Mutating a nanobody against a cyanobacterial ribonuclease P protein

The target is the protein component of ribonuclease P from Cyanophyceae, and the binder is a 125-residue nanobody. All structures and binding effects here are computed predictions, and none is an experimental measurement.

Target sequence: MSLARQYRLRSPKAFTQVYRAGKRAGARCLAIKALKLPEQAQSGCSGSRFGISISRKVSKKAVVRNRIKRQIRAALRSLLPQVQAGWQVVISVRSAGAACQYDEFLRELEKLLAKLEVIDGRP

Starting design: QVQLVESGGGLVQAGGSLRLACIASGRTESIFAMAWFRQAPGKEREFVAAIRSGVDDTYYGESVKGRFTISRDNAKNTVYLQMNRLKPEDTAVYFCAARSEFHPDVSDKDEYDFWGQGTQVTVSS

A model of the two together, with the target as the first chain:
Amino acid sequence: MSLARQYRLRSPKAFTQVYRAGKRAGARCLAIKALKLPEQAQSGCSGSRFGISISRKVSKKAVVRNRIKRQIRAALRSLLPQVQAGWQVVISVRSAGAACQYDEFLRELEKLLAKLEVIDGRP
Amino acid sequence: QVQLVESGGGLVQAGGSLRLACIASGRTESIFAMAWFRQAPGKEREFVAAIRSGVDDTYYGESVKGRFTISRDNAKNTVYLQMNRLKPEDTAVYFCAARSEFHPDVSDKDEYDFWGQGTQVTVSS
């Protein structure tokens, strides 16, 4: 697995809270919602976690959706050193994302996460 | 795997009420949303109502908004559909559905992984 379990958003409640209350940003392949946890609710040193949402409308084939998840997780792993503490992030794959590859996912995640201040980024 | 069993259907006069129940069993901790859909003869399966896990956000189809209420009893792994002011056009087989992945659109039947066998609701005029 390309992204360690401690960085994965897993509970249905957490996904729903991020979707309900998170700040949003979008690009061609991906959109994200990000929610900063209060300091009291953060766990561990980093505390930041990422979840992925892929509609069956992006692809009905599970092998394709799993390929996309693996590529997004690999891109997130490369960005982890820049990730600020205490964020919960849901990454949604848009319809164009079915044709996107690792380099596109990495570029978009870097831009979107920087825009929402999840990572420390400069244009 | 998740299994869903519906109950509470039946025959009722127009203006009456029914309460449907859907009991979930199996890997219920992985459920992200539960929903009711209905299908009248010769028609496509229609979204009725949904509830997300964890925050009790509820969603309704336009034709039932204000008349139907979805709720959940987490201790019993059960979702309810309270149907009030029933009309003949509410006559259908009602299906419980659940999904094990997060998706923002709760009304899309193609995003649900698990389905019950359905319970008949018949509303007489």

Numbering runs sequentially along each chain, with no antibody scheme. The nanobody's CDR1 and CDR2 sit on a target helix: F32 lies against the helix's P12 and F15, R52, S53 and V55 meet its T16, and D57 forms a salt bridge with its R20. In CDR3, F102 rests on target F15, Y19 and V90 and makes a backbone hydrogen bond to the target's strand residue S53, while H103 and P104 lie against target S55 and Y19, respectively. The acidic binder residues E101, D108 and D113 pair with target K69, K57 and R56, in that order, and binder D110 and E111 also engage R56. Each step mutates the working design, the best so far, and is compared with it.

Step 1. For the F32G and V55F variant, the predicted strength of binding shrinks sharply. No reliable pose emerges, so the new contacts are unknown. Glycine removes the ring that covers target P12 and F15, and phenylalanine adds bulk where valine meets target T16. Either could be responsible.

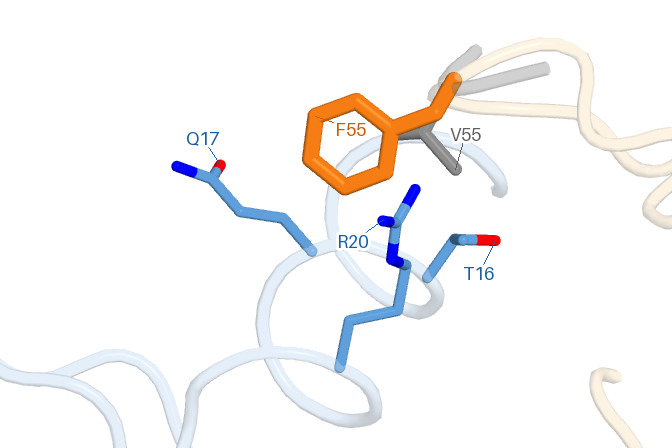
V55F beside target T16, Q17 and R20, with the old side chain gray, the new one orange and target residues blue. Each close-up shows one of several predicted models, with close polar atoms joined by dashes; the description keeps to bonds found in a majority of the models.

Step 2. With G54K and D57E, the modelled complex seems far more loosely bound. Again the binder cannot be placed with confidence. Lysine puts a positive charge where glycine only grazes target K13, and glutamate lengthens the acid that pairs with target R20. Repulsion or a misplaced salt bridge is plausible, but the two cannot be separated.

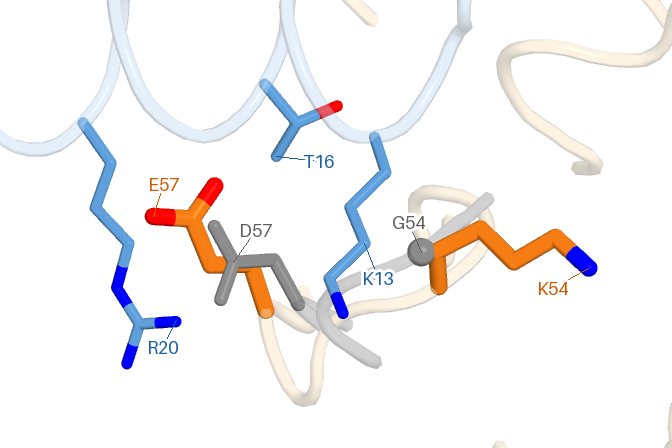
D57E and G54K with target K13, T16 and R20.

Step 3. The predicted annotation for S53W with P104W is affinity-reducing. Binder W53 keeps the backbone hydrogen bond to target T16, and W104 lies against target Y19 as the proline does. The contacts do not explain the loss, though added bulk or losing proline's restraint on CDR3 might.

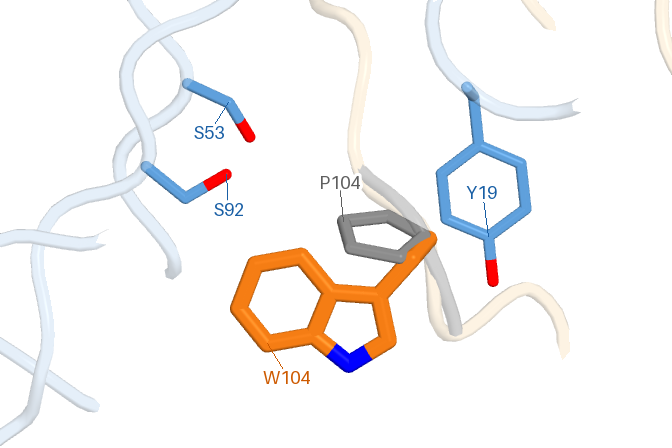
P104W with target Y19, S53 and S92.

Step 4. The predicted affinity class for D57Y is improved. The aspartate's salt bridge to target R20 gives way to a tyrosine that hydrogen-bonds to R20 and rests against both it and T16. Covering more of the helix while keeping a polar link probably outweighs the lost charge pair. D57Y enters the working design.

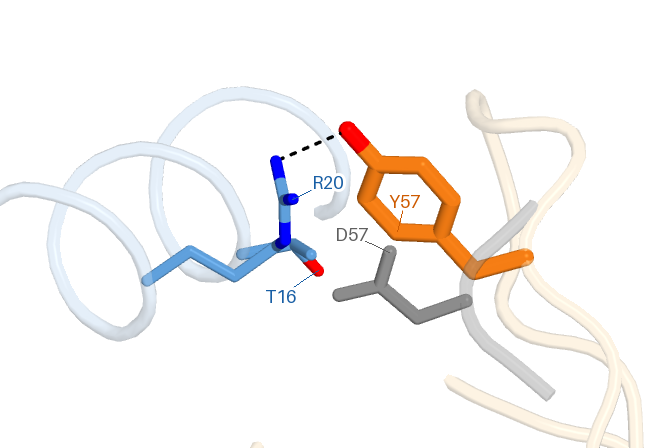
D57Y with target T16 and R20.

Step 5. Consider I31L with G54S. Relative to the working design, predicted affinity is greatly lowered. Binder I31 and G54 only brush target P12 and K13, respectively, and neither replacement keeps a consistent contact. Such light contacts hardly account for so large a drop, which may instead reflect altered loop shape.

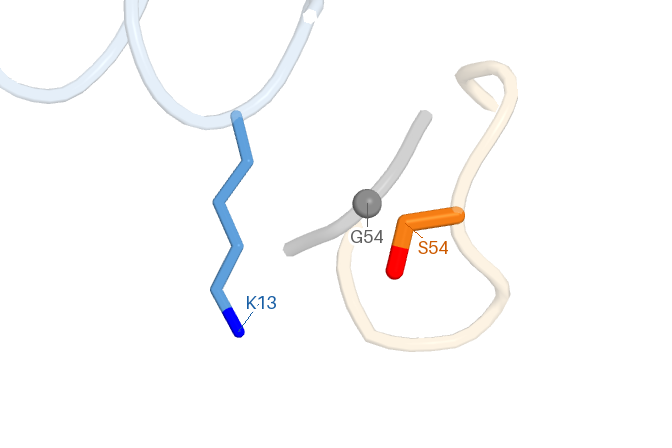
G54S with target K13.

Step 6. For the V55Q variant, the computed strength of binding falls steeply. In this comparison the valine lies against target K13, and so does the glutamine, so contacts alone give no explanation. A longer, flexible, polar side chain may fit this edge of the helix less well than a compact one.

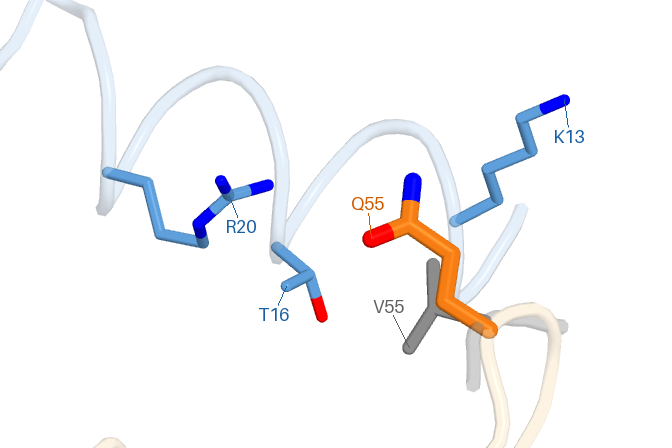
V55Q with target K13, T16 and R20.

Step 7. With F32S and H103N, the predicted complex seems much more loosely bound. Binder S32 still reaches target P12 but loses F15. N103 only skims target S53 and S55, whereas histidine sits against S55. Both mutations replace a ring with a small polar group, and the thinner packing at either site could explain the loss.

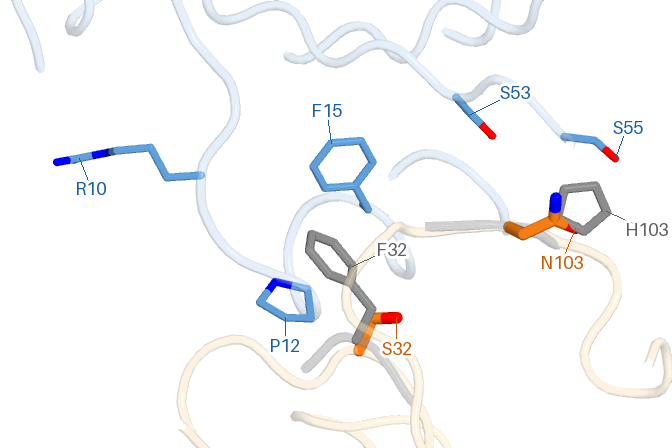
F32S and H103N with target R10, P12, F15, S53 and S55.

Step 8. A33S with H103L is annotated as affinity-enhancing in the prediction. Binder position 33 has no lasting target contact before or after, and L103 takes over the histidine's place against target S55. Leucine may fit there more snugly, or serine may support CDR1, but neither is tested alone. Both join the working design.

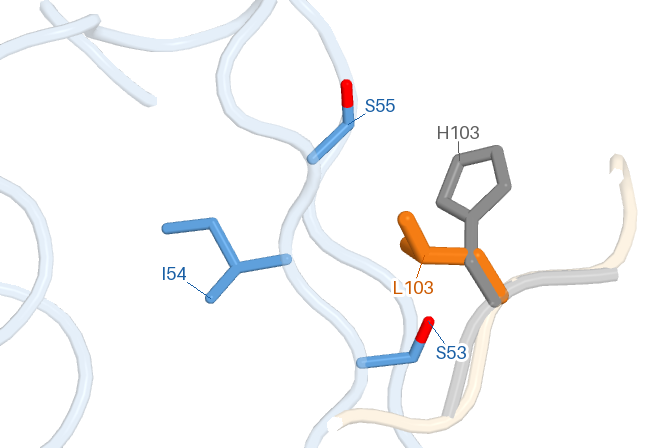
H103L with target S53, I54 and S55.

Step 9. For L103F with D113N, the computed affinity class is compromised. F103 leaves target S55 and only grazes target S53, while N113 gives up the salt bridge to target R56 for a glancing contact. Binder E111 also stops resting against R56. Binder R99 now lies against that arginine and hydrogen-bonds to the target's I54 backbone, apparently without making up for these losses.

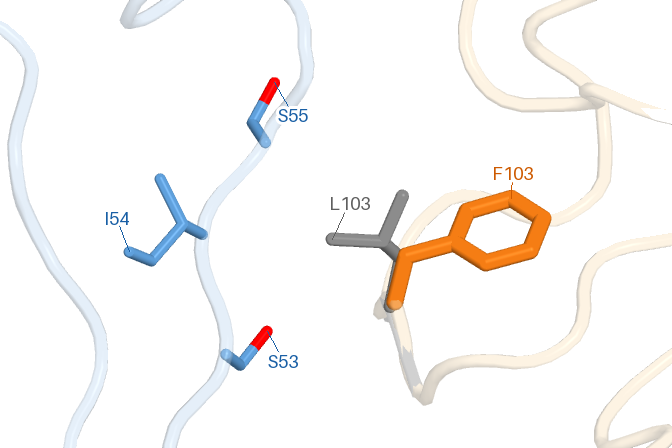
L103F with target S53, I54 and S55.

Step 10. Consider V55I with Y57E. Against the working design, expected affinity is lowered by a wide margin. Binder I55 reaches target K13 as well as T16, and binder E101 gains a hydrogen bond to the target's I54 backbone. E57 touches target R20 and forms a salt bridge with it, but loses tyrosine's contact with T16. That loss fits step 4, although the larger isoleucine may contribute.

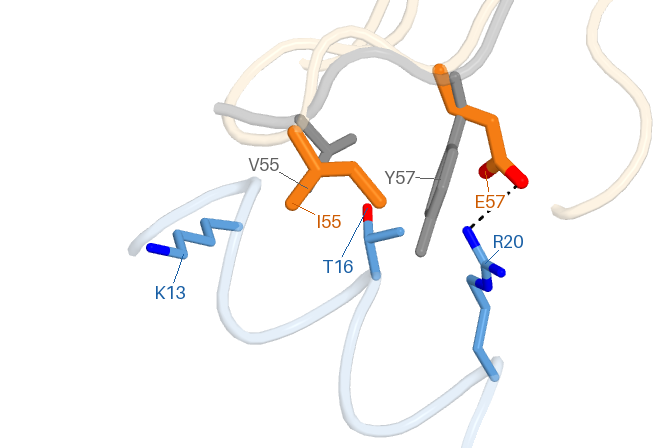
Y57E and V55I with target K13, T16 and R20.

Step 11. For the Y57E and P104F variant, the modelled strength of binding drops heavily. E57 again pairs with target R20 and leaves T16. F104 adds target S92 to the Y19 contact, and binder R99 hydrogen-bonds to the target's I54 backbone, but binder L103 and E111 lose their packing with target S55 and R56, respectively. CDR3 appears to shift, so the glutamate need not be the only cause.

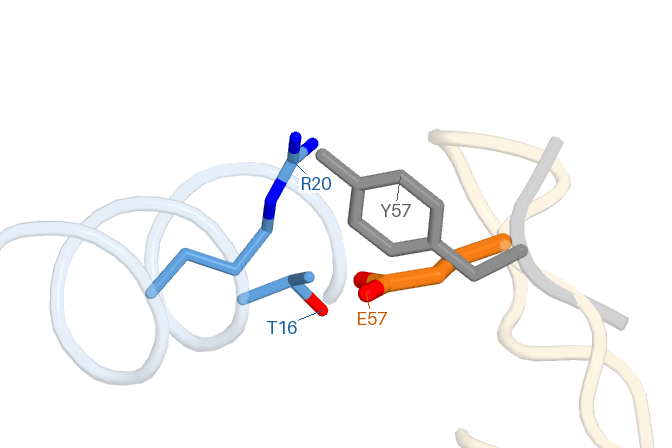
Y57E with target T16 and R20.

Step 12. With G54D and D110W, the computed complex seems far less tightly bound. There is no trustworthy pose to inspect. Aspartate adds a side chain near target K13, and tryptophan replaces an acid that makes a backbone hydrogen bond to target R56. Strain in CDR2 and crowding in CDR3 are both possible.

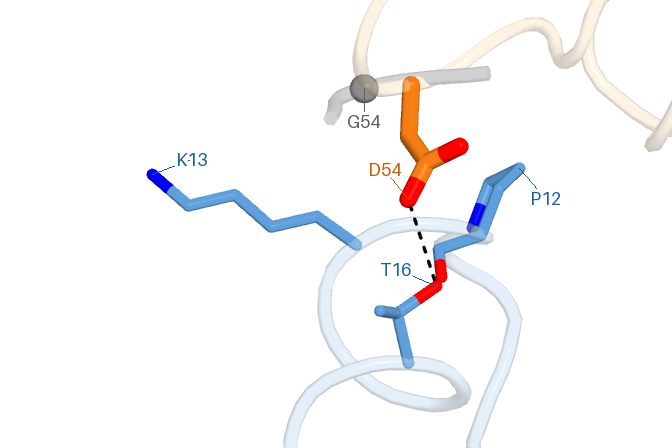
G54D with target P12, K13 and T16.

Step 13. The predicted annotation for V55T is affinity-neutral. Threonine rests against target T16 as valine does, and binder F102 also gains contact with T16. The two side chains share a small, branched shape, so set beside V55Q this suggests that size matters more than polarity here. The working design keeps valine.

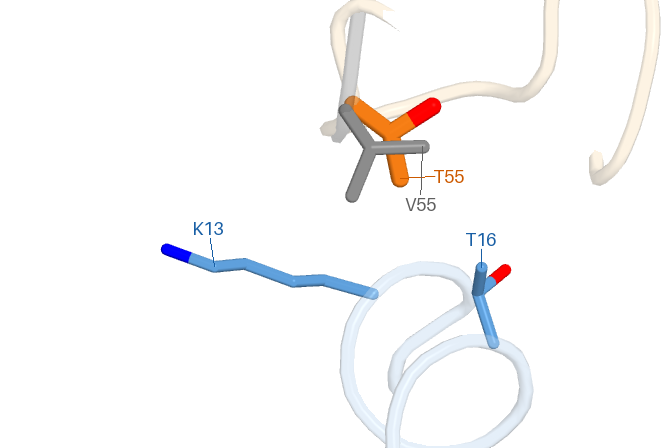
V55T with target K13 and T16.

Step 14. L103R falls in the compromised class for predicted affinity. Arginine trades leucine's packing against target S55 for a hydrogen bond to the target's I54 backbone, and brings its positive charge close to target R56 and R65. Repulsion and lost packing probably outweigh the new bond.

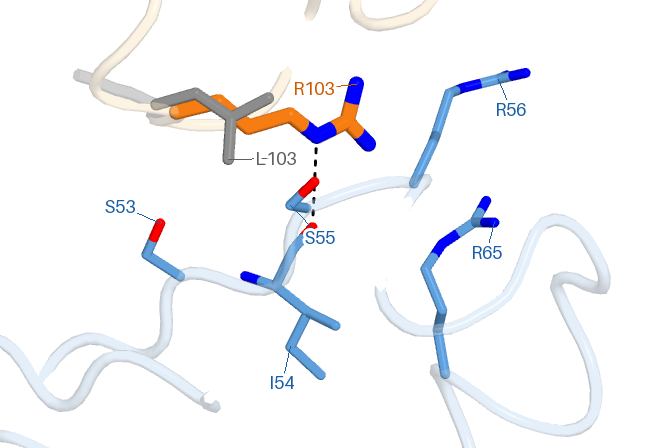
L103R with target S53, I54, S55, R56 and R65.

Step 15. Consider G54E with D110G. Predicted affinity is neither appreciably raised nor lowered. Where glycine only brushes target K13, E54 lies against P12 and K13 and hydrogen-bonds to the K13 backbone. G110 loses the backbone hydrogen bond to target R56 and is left just grazing it. A gain may offset a loss, and position 54 evidently can accept a side chain. Neither mutation is kept.

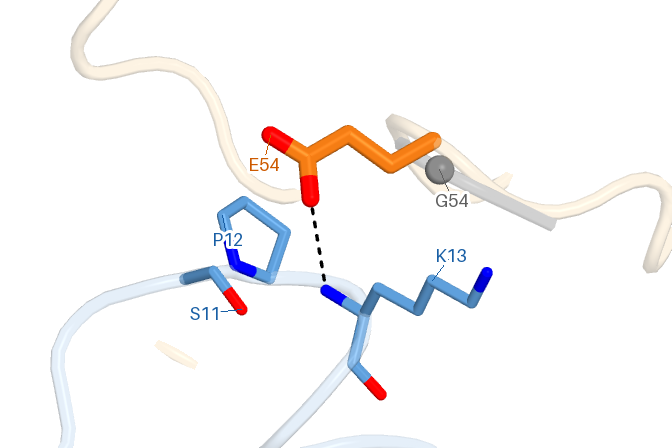
G54E with target S11, P12 and K13.

Step 16. For the Y112K variant, the predicted strength of binding grows. The tyrosine scarcely meets target R56, whereas K112 makes a backbone hydrogen bond to it, and binder E111 gains one too. Binder R99 now sits near R56 despite their like charges. Because the new bonds use the backbone, the benefit probably comes from loop positioning more than from lysine's charge. Y112K is carried forward.

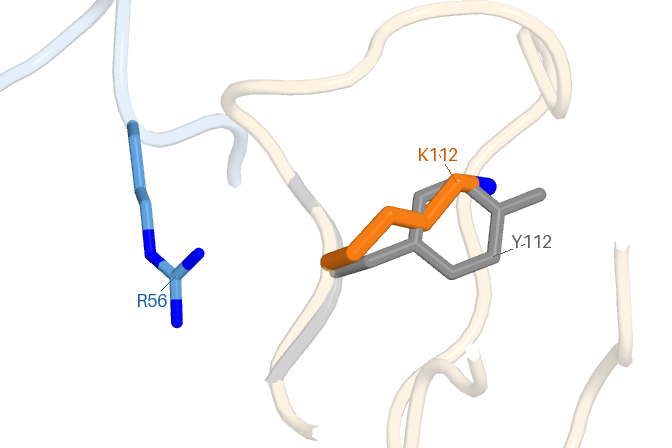
Y112K with target R56.

Step 17. With D113N, the modelled complex seems much more loosely bound. Asparagine is nearly the same size but uncharged, and the salt bridge to target R56 disappears with no stable contact in its place. Binder E111 loses its new backbone hydrogen bond to R56, binder R99 is no longer near that arginine, and binder V55 loses target K13. The aspartate's charge appears to anchor this end of CDR3, so it stays.

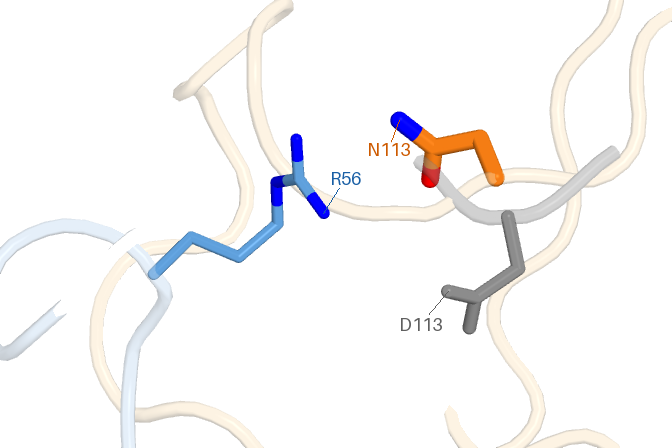
D113N with target R56.

The best design overall is the one from step 16. It carries A33S, D57Y, H103L and Y112K, has a confidently modelled interface, and is predicted to bind far better than the start.

Final design: QVQLVESGGGLVQAGGSLRLACIASGRTESIFSMAWFRQAPGKEREFVAAIRSGVDYTYYGESVKGRFTISRDNAKNTVYLQMNRLKPEDTAVYFCAARSEFLPDVSDKDEKDFWGQGTQVTVSS

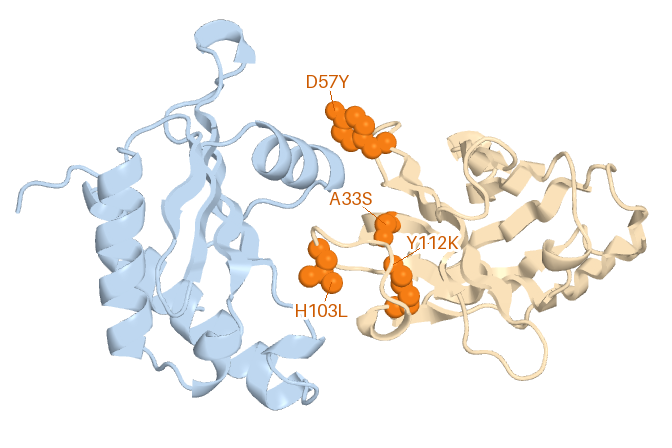
The whole final complex, with the target pale blue, the binder pale orange and side chains that differ from the start as orange spheres.

Along the target helix from P12 to R20, the predictions favor close packing. They prefer tyrosine to aspartate at binder position 57, where it covers target T16 and R20 and keeps a hydrogen bond, and a compact valine or threonine at 55. Binder F32, F102 and P104 cover the hydrophobic surface of target P12, F15 and Y19, although F102 is never mutated and the other two change only in pairs. Leucine at binder 103, introduced alongside S33, appears to suit target S55.

On the target's basic patch, the predictions favor well-placed acids and backbone hydrogen bonds. Binder D113 opposite target R56 has the clearest support, with D110, E111 and K112 bonding to the same arginine. Binder E101 and D108 pair with target K69 and K57 but remain untested.

The predictions argue against removing the charge at binder 113, placing glutamine at 55 or putting arginine at 103. On the weaker evidence of paired mutations, they also disfavor small residues at 32, glutamate at 57 and large aromatics at 104. Although the target is rich in positive charge, a salt bridge is not always its preferred contact: R56 appears to want an acid, while R20 appears better served by tyrosine.